The target is a putative sensor/response hybrid from Alteromonas, possibly a single domain of it: MSFESTSLWLREKALQRLAGNHALLKRVVEMFIDQIDEKHLTLTTAVSNRNLEDVRFTSHAIKGVSGDVGAEALRQKASSIEILSASGDWNEIEVNVSALASVIDATKSEMAAAHA

The starting design is an 81-residue minibinder: LKGLNFEELKRFVRFIFFLINLGLDEGGEEAAMRRVLSRLGISREEFEDLQRRLYEKDPEAYLKLKRGYDARIREFERRMQ

A model of the two together, with the target as the first chain:
Amino acid sequence: MSFESTSLWLREKALQRLAGNHALLKRVVEMFIDQIDEKHLTLTTAVSNRNLEDVRFTSHAIKGVSGDVGAEALRQKASSIEILSASGDWNEIEVNVSALASVIDATKSEMAAAHA
Amino acid sequence: LKGLNFEELKRFVRFIFFLINLGLDEGGEEAAMRRVLSRLGISREEFEDLQRRLYEKDPEAYLKLKRGYDARIREFERRMQ
Repeated sequence: MSFESTSLWLREKALQRLAGNHALLKRVVEMFIDQIDEKHLTLTTAVSNRNLEDVRFTSHAIKGVSGDVGAEALRQKASSIEILSASGDWNEIEVNVSALASVIDATKSEMAAAHA
Repeated sequence: LKGLNFEELKRFVRFIFFLINLGLDEGGEEAAMRRVLSRLGISREEFEDLQRRLYEKDPEAYLKLKRGYDARIREFERRMQ
């Protein structure tokens, strides 16, 4: 398994999926950046409450949007959290939800640099 | 948006559904949808047209997306009670 192959942002693939519409991509990315911290907080709250369904629900939403916006590292981490929610291994869920913060920050920085 | 091929249309409808799901709050589906469509510059009529076009091209693909979306909305609404 290679961590070096996980891209923070597949910008060209995301752009292609939006028929080359740069303005639409920018709007989508801005919306994603604005909302992702709130959803990470929702995940950490769900972990605090030991609520597996909220973990699954929120990680699924993060995975879906991340995949479509091209945030591949976020998609992979969210997918891992969603899978873990089916087993109820709270130690692994907590570790992965905590690790999501740095992936979010790195992804946002890469997306912001492209819009500067 | 009228120039989208089938795969682009399917992905875009799915994407809008996931954006609405991500943006859900105490205002529910209606508020989240309004915010998402406004930020994308897409009217409700345009979004309904995208959905209709996807359904016409592949009803099974559309219904799968719609059922998943509706299930997530119902789940969120249940939690708000």

The site is almost entirely helical. Target residues L18, L24, V28, M31 and V65 form a hydrophobic surface, bordered by the charges of R17, D34, K39 and D68. The binder lays helix 1 across it with F12, F15, F18, L19 and L22, while helix 2 rests against target M31. Binder helix 4 reaches a second patch around target E53, D54, R56 and F57.

Every structure and binding outcome here is a prediction from a modeled interface, and none is measured. Each design is made from, and compared with, the best one so far, which I call the template.

Under F18I+L19N, predicted affinity for the target holds about steady, so the template stays. Both positions are on binder helix 1. Isoleucine at 18 covers target G64 and V65 as the phenylalanine does, while the polar N19 keeps target M31 but loses V65. Binder F15 picks up target M31, and helix 4 gives up some contact with target R56 and F57. An aromatic ring at 18 looks dispensable, at least in this pairing.

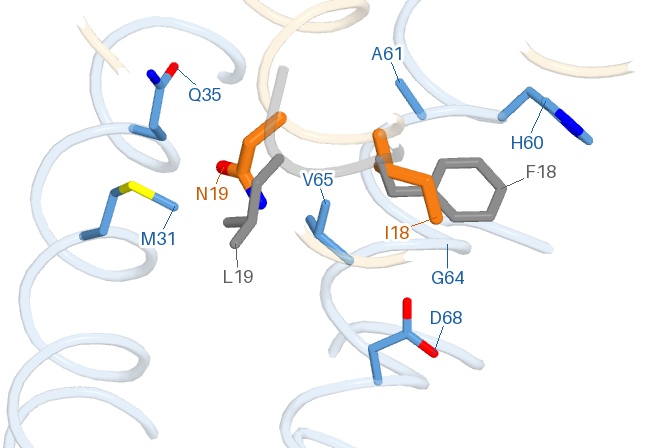
F18I+L19N near target M31, G64 and V65, with old side chains in gray, new ones in orange and target residues in blue. The close-ups each come from a single predicted structure, whose polar contacts are dashed; the description keeps to bonds found in a majority of the models.

Under R11Y+L24D, the computed affinity hardly moves, and neither edit is kept. Binder R11, on helix 1, lies against target R17, putting like charges close together. Tyrosine keeps the contact and removes the charge, with no net benefit in this pair. Binder L24, in a loop, only grazes target K39 and F57, and the aspartate replacing it finds no lasting partner.

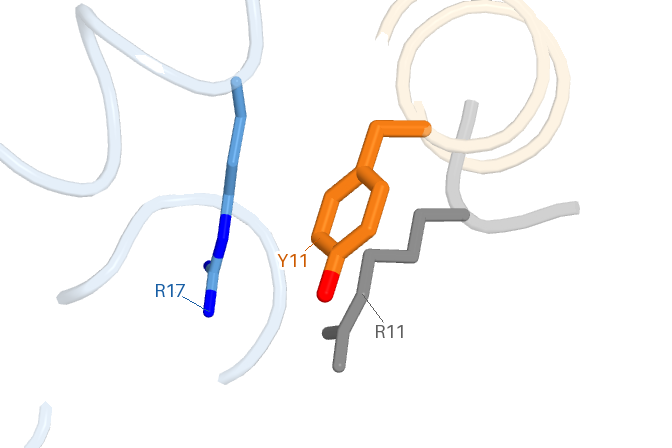
R11Y beside target R17.

When R11K+F12L is introduced into the template, predicted binding is left essentially unchanged, and the template stands. Lysine still leans on target R17. Next door, the smaller leucine holds target L24 but no longer reaches target L18, while binder D25 gains a salt bridge to target K39. A smaller hydrophobe at 12 seems tolerable here.

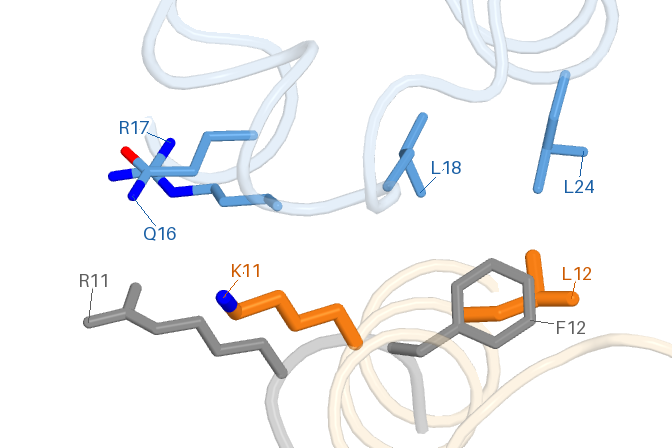
R11K+F12L with target Q16, R17, L18 and L24.

Where F12D is made, the modeled affinity falls sharply. The phenylalanine sits against target L18 and L24, whereas the aspartate variant has no reliable bound position from which to read contacts. The likely cost is trading a large nonpolar surface for a carboxylate, which would have to shed water to sit among leucines that offer it nothing in return.

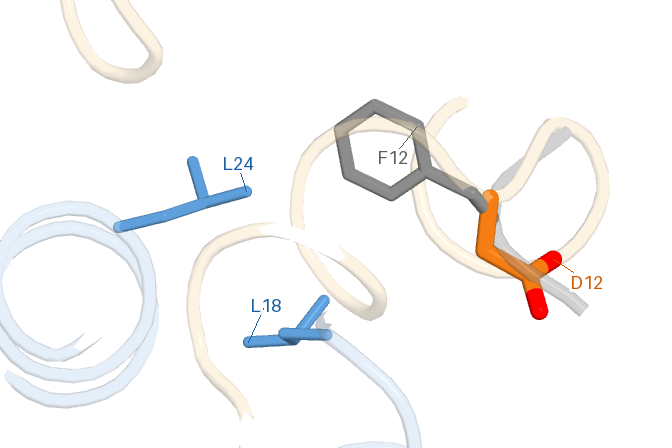
F12D laid onto the template's pose, next to target L18 and L24.

The next edit is G23Y, and the result is predicted to bind more tightly than the template. Glycine, at the end of binder helix 1, only brushes target Q35 and K39. The tyrosine lies against target M31 and Q35 and hydrogen bonds to D34 and the M31 backbone. Nearby, binder D25 pairs with target K39 and binder E26 hydrogen bonds to target Q35. A ring with a polar tip plausibly suits this boundary between greasy and polar surface. G23Y joins the template.

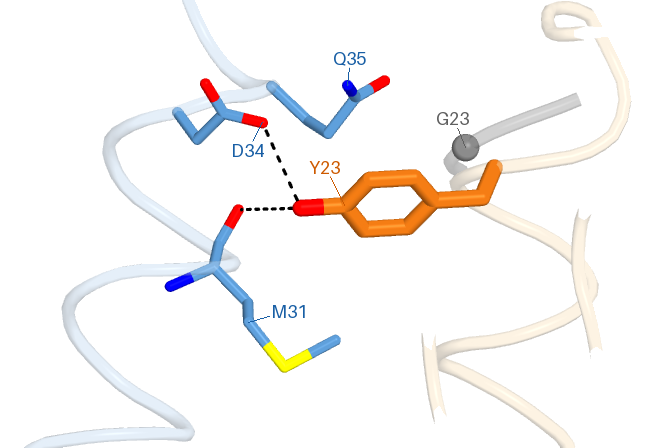
G23Y with target M31, D34 and Q35.

The F15D+G41H variant is expected to engage the target far less strongly than the template does. Binder F15, in the middle of helix 1, contacts target L18 and D68, while loop residue G41 just skims target R27. The variant cannot be placed with confidence. An aspartate between a leucine and another aspartate is an obvious suspect, but losing a flexible loop glycine could also matter.

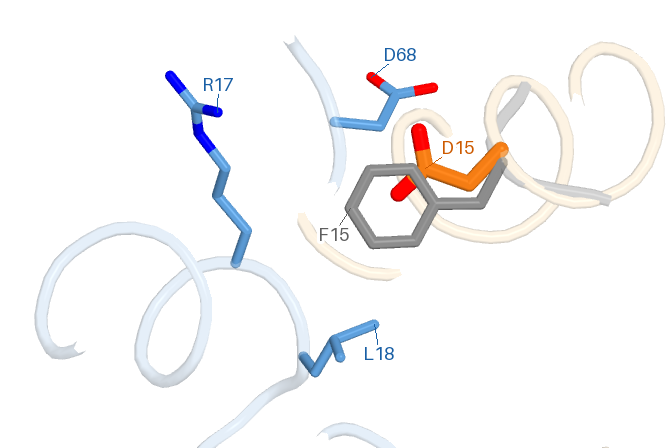
F15D laid onto the template's pose, with target R17, L18 and D68.

Under L22R, predicted affinity goes down a long way. Binder L22, on helix 1, nestles against target Q35, K39 and V65, with a backbone hydrogen bond to K39. The arginine instead lies along target G64 and V65 and forms a salt bridge with D68. Meanwhile binder R14 loses its own bridge to that aspartate, and binder F18 leaves target G64. The new ion pair apparently comes at the price of unseating the helix.

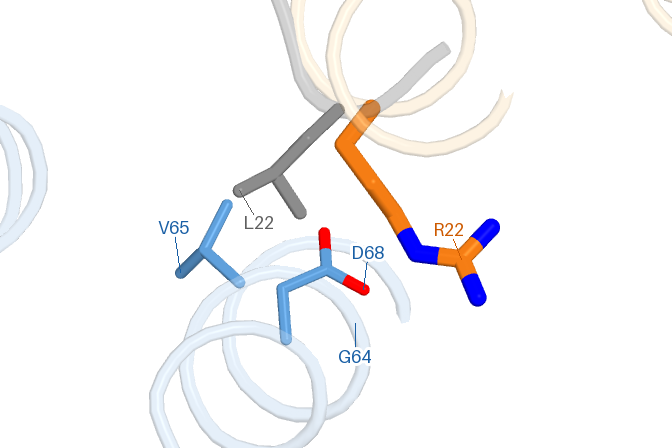
L22R with target G64, V65 and D68, the old binder laid onto the new pose.

Under R72L, the computed affinity moves downward. Binder R72, on helix 4, lies against target F57 and H60 and hydrogen bonds to the F57 backbone. Leucine keeps the packing and removes a positive charge near target R56, but its side chain cannot donate a hydrogen bond. That bond seems to be worth more than the repulsion costs.

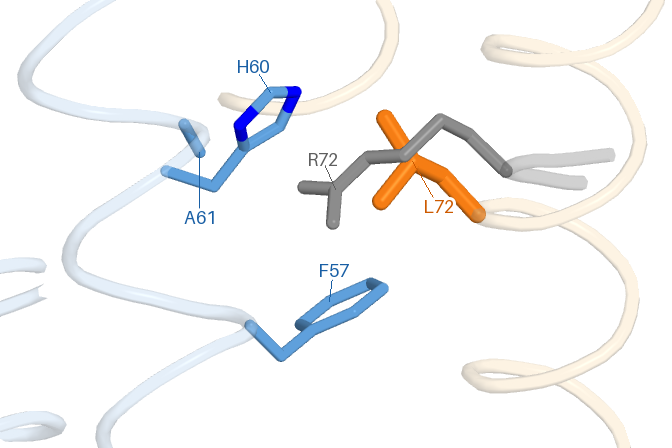
R72L with target F57, H60 and A61.

When F15H+G41W is introduced, predicted binding is greatly weakened, and no convincing complex emerges. Histidine offers target L18 and D68 a smaller, more polar ring than binder F15 does, and tryptophan adds a lot of bulk to the loop near target R27. As with F15D+G41H, both positions change together, so the blame cannot be divided.

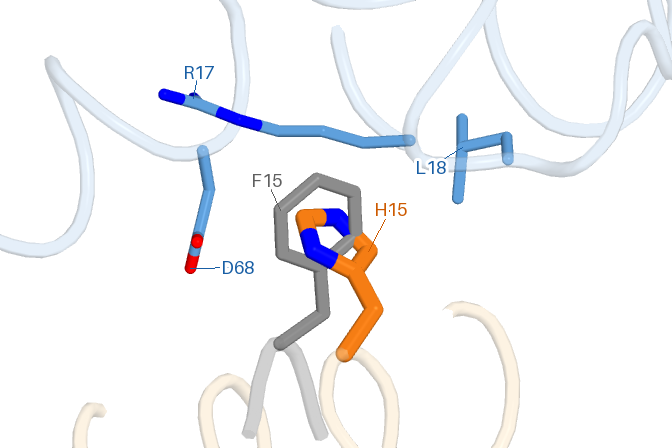
F15H with target R17, L18 and D68.

Where Y23A+L40F is made, the expected affinity drops steeply, leaving no trustworthy bound arrangement. Alanine lacks the ring and hydroxyl that binder Y23 presents to target M31, D34 and Q35. On helix 2, binder L40 touches target M31 and makes a backbone hydrogen bond to target R27, and phenylalanine may crowd that spot. Either change, or both, could be responsible.

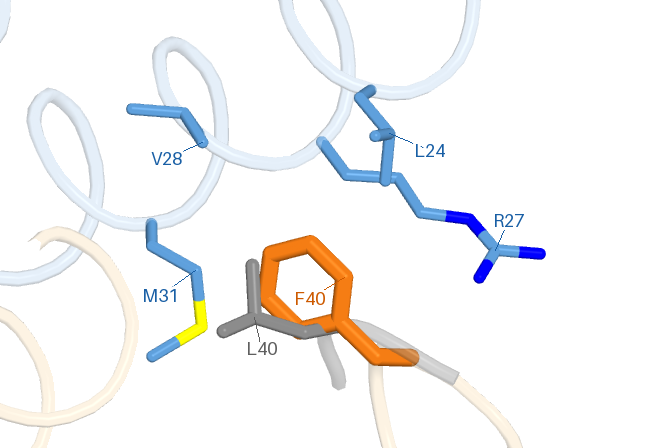
L40F with target L24, R27, V28 and M31.

With L40E alone, the result is predicted to be a much looser binder than the template. Its placement on the target is uncertain, so the explanation rests on the old contacts. Binder L40 sits against target M31 on the hydrophobic surface, where a glutamate would probably pay heavily for partial burial. This time the loss belongs to position 40 itself.

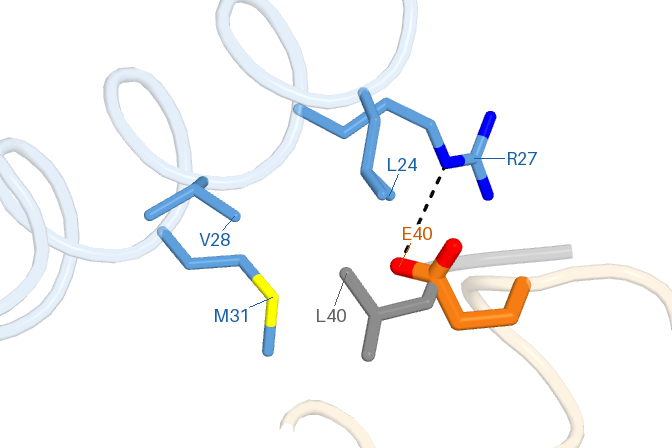
L40E with target L24, R27, V28 and M31.

The R11N variant is modeled as engaging the target far more strongly than the template does. Asparagine stays against target R17, removes the like charge at position 11 and hydrogen bonds to the R17 backbone. Binder F12 gains target A19, and binder R14 settles against target D68, though it also comes near R17. Since R11Y+L24D removes the same charge without a gain, the short amide's backbone bond is the likelier explanation. R11N is carried forward with G23Y.

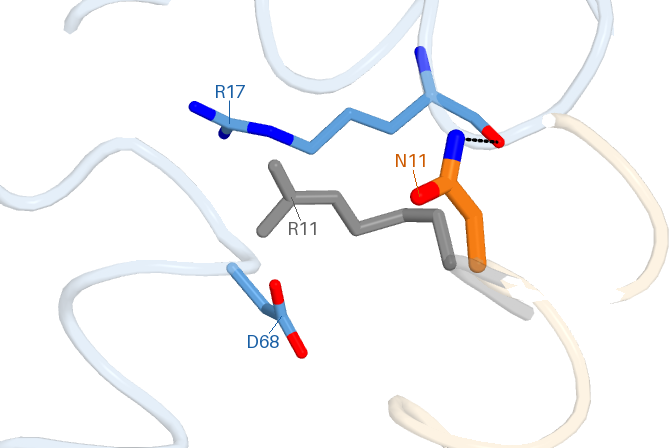
R11N with target R17 and D68.

Under L4V+R72L, predicted affinity goes down. Binder position 4, in a loop, is only in glancing contact with target A19 either way. Leucine at 72 keeps target H60 but loses both the packing and the backbone hydrogen bond at F57. Binder F12 also leaves target A19, and binder L22 leaves target F32. The drop agrees with R72L alone, although L4V may contribute.

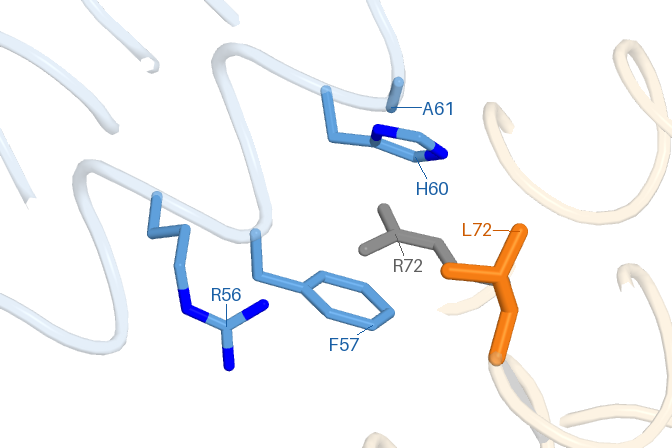
R72L with target R56, F57, H60 and A61.

Under L19V+R72Y, the modeled affinity moves downward. On helix 1, the shorter valine keeps target M31 but falls short of V28, and binder L22 loses target F32. Tyrosine at 72 preserves the hydrogen bond to the target F57 backbone and touches F57, H60 and A61. The lost contacts point toward L19V, but this pair cannot establish that.

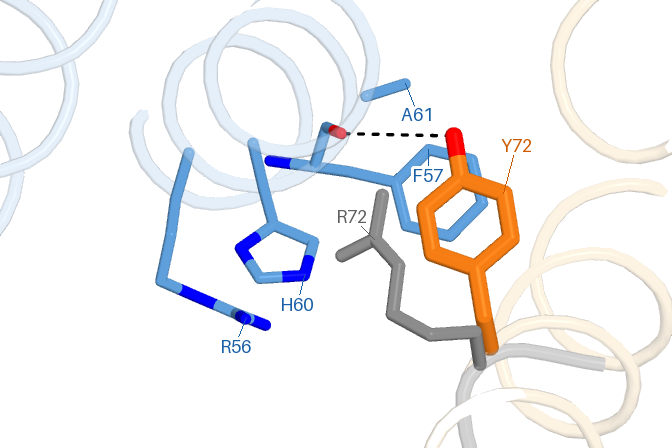
R72Y with target R56, F57, H60 and A61.

When F18N+R79K is introduced into the template, predicted binding is improved. Binder F18 lies against target G64 and D68, and asparagine keeps G64 while giving the D68 carboxylate a hydrogen bond. Neighboring binder L19 gains target V65. On helix 4, lysine retains the arginine's salt bridge to target D54 and its contact with F57, and shifts its other packing from D54 to E53. A polar partner for D68 is an attractive explanation, though neither edit is tested alone. Both enter the template.

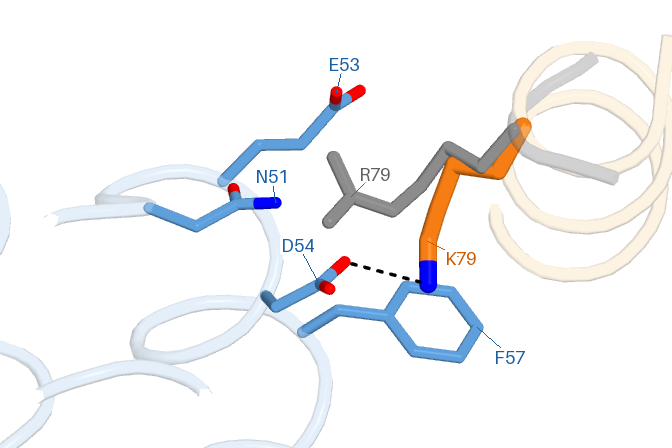
R79K with target N51, E53, D54 and F57.

Where L22T is made, the computed affinity slips. Binder L22 now reaches target F32, Q35, K39, A61 and V65. Threonine keeps the backbone hydrogen bond to K39, but its side chain packs only against A61 and V65. It is probably too short and too polar to fill the recess that leucine occupies.

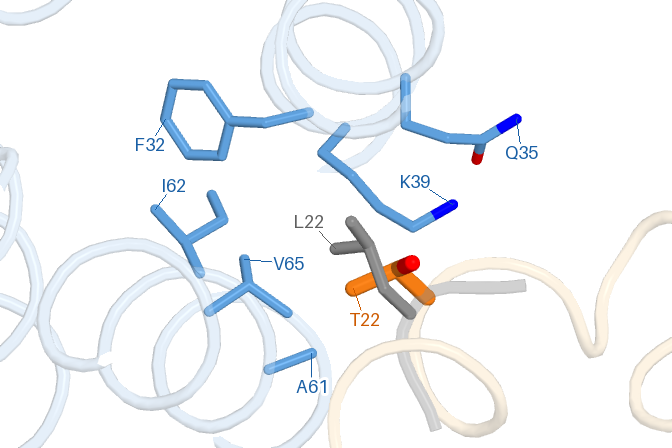
L22T with target F32, Q35, K39, A61, I62 and V65.

The next design carries N11A+V36M, and it is predicted to be a far looser binder than the template. Alanine still touches target R17 but loses the hydrogen bond to its backbone. On helix 2, methionine contacts target M31 just as valine does. The missing bond fits the large gain from R11N, although a penalty from the longer side chain at 36 cannot be excluded.

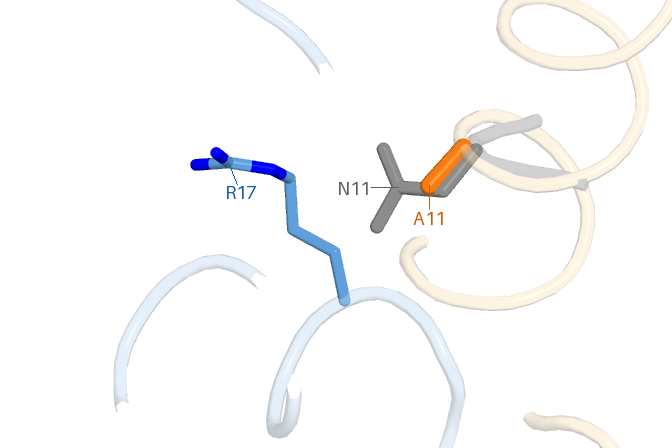
N11A beside target R17.

The R72Y variant is expected to engage the target about as strongly as the template does, so the arginine stays. Tyrosine reproduces its packing against target F57 and H60 and its hydrogen bond to the F57 backbone. Leucine lacks that bond and fares worse, which suggests that a donor matters more here than a charge. It also makes L19V the likelier problem in L19V+R72Y, though the template has changed since.

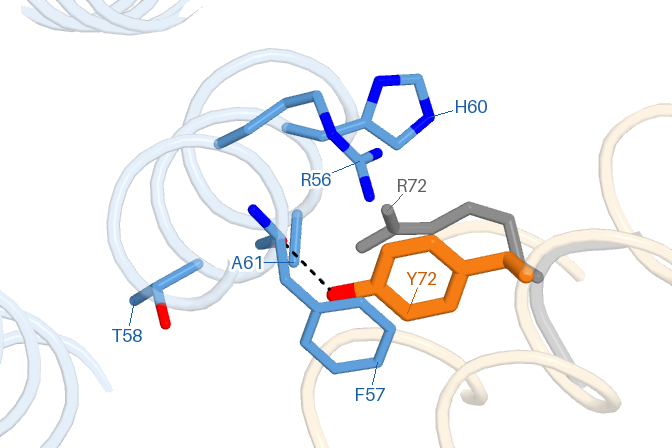
R72Y with target R56, F57, T58, H60 and A61.

The best design overall is R11N+F18N+G23Y+R79K, with a confidently modeled interface and far stronger predicted binding than the start: LKGLNFEELKNFVRFIFNLINLYLDEGGEEAAMRRVLSRLGISREEFEDLQRRLYEKDPEAYLKLKRGYDARIREFERKMQ

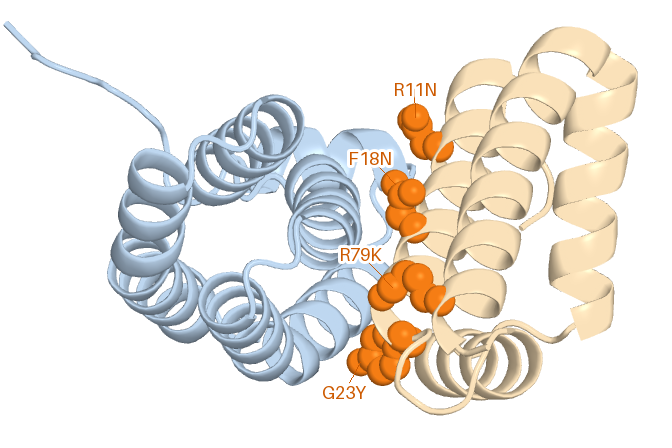
The final complex, with the target in pale blue, the binder in pale orange and side chains that differ from the start as orange spheres.

For this target, the predictions favor a hydrophobic center with well-placed hydrogen bond donors around it. In the center, binder F12 and F15 cover the area around target L18, binder L19 spans target V28, M31 and V65, and binder L22 fills the recess by target F32 and A61. Binder V36 and L40 close over target M31. The evidence for nonpolar side chains is clearest at 12, 22 and 40, while that for 15 and 19 comes only from paired edits.

Around the rim, they favor asparagine at 11 for the target R17 backbone, tyrosine at 23 for target M31 and Q35, and a long donor, arginine or tyrosine, at 72 for the target F57 backbone. Asparagine at 18, facing target D68, and lysine at 79, facing target D54, are favored as a pair.

They argue against putting charge into the center, even where it finds a salt bridge, against shortening binder L22, and against giving up the hydrogen bonds to the target's backbone. Replacing binder F15 and G41 together also fares badly, so both are best left alone until tested separately.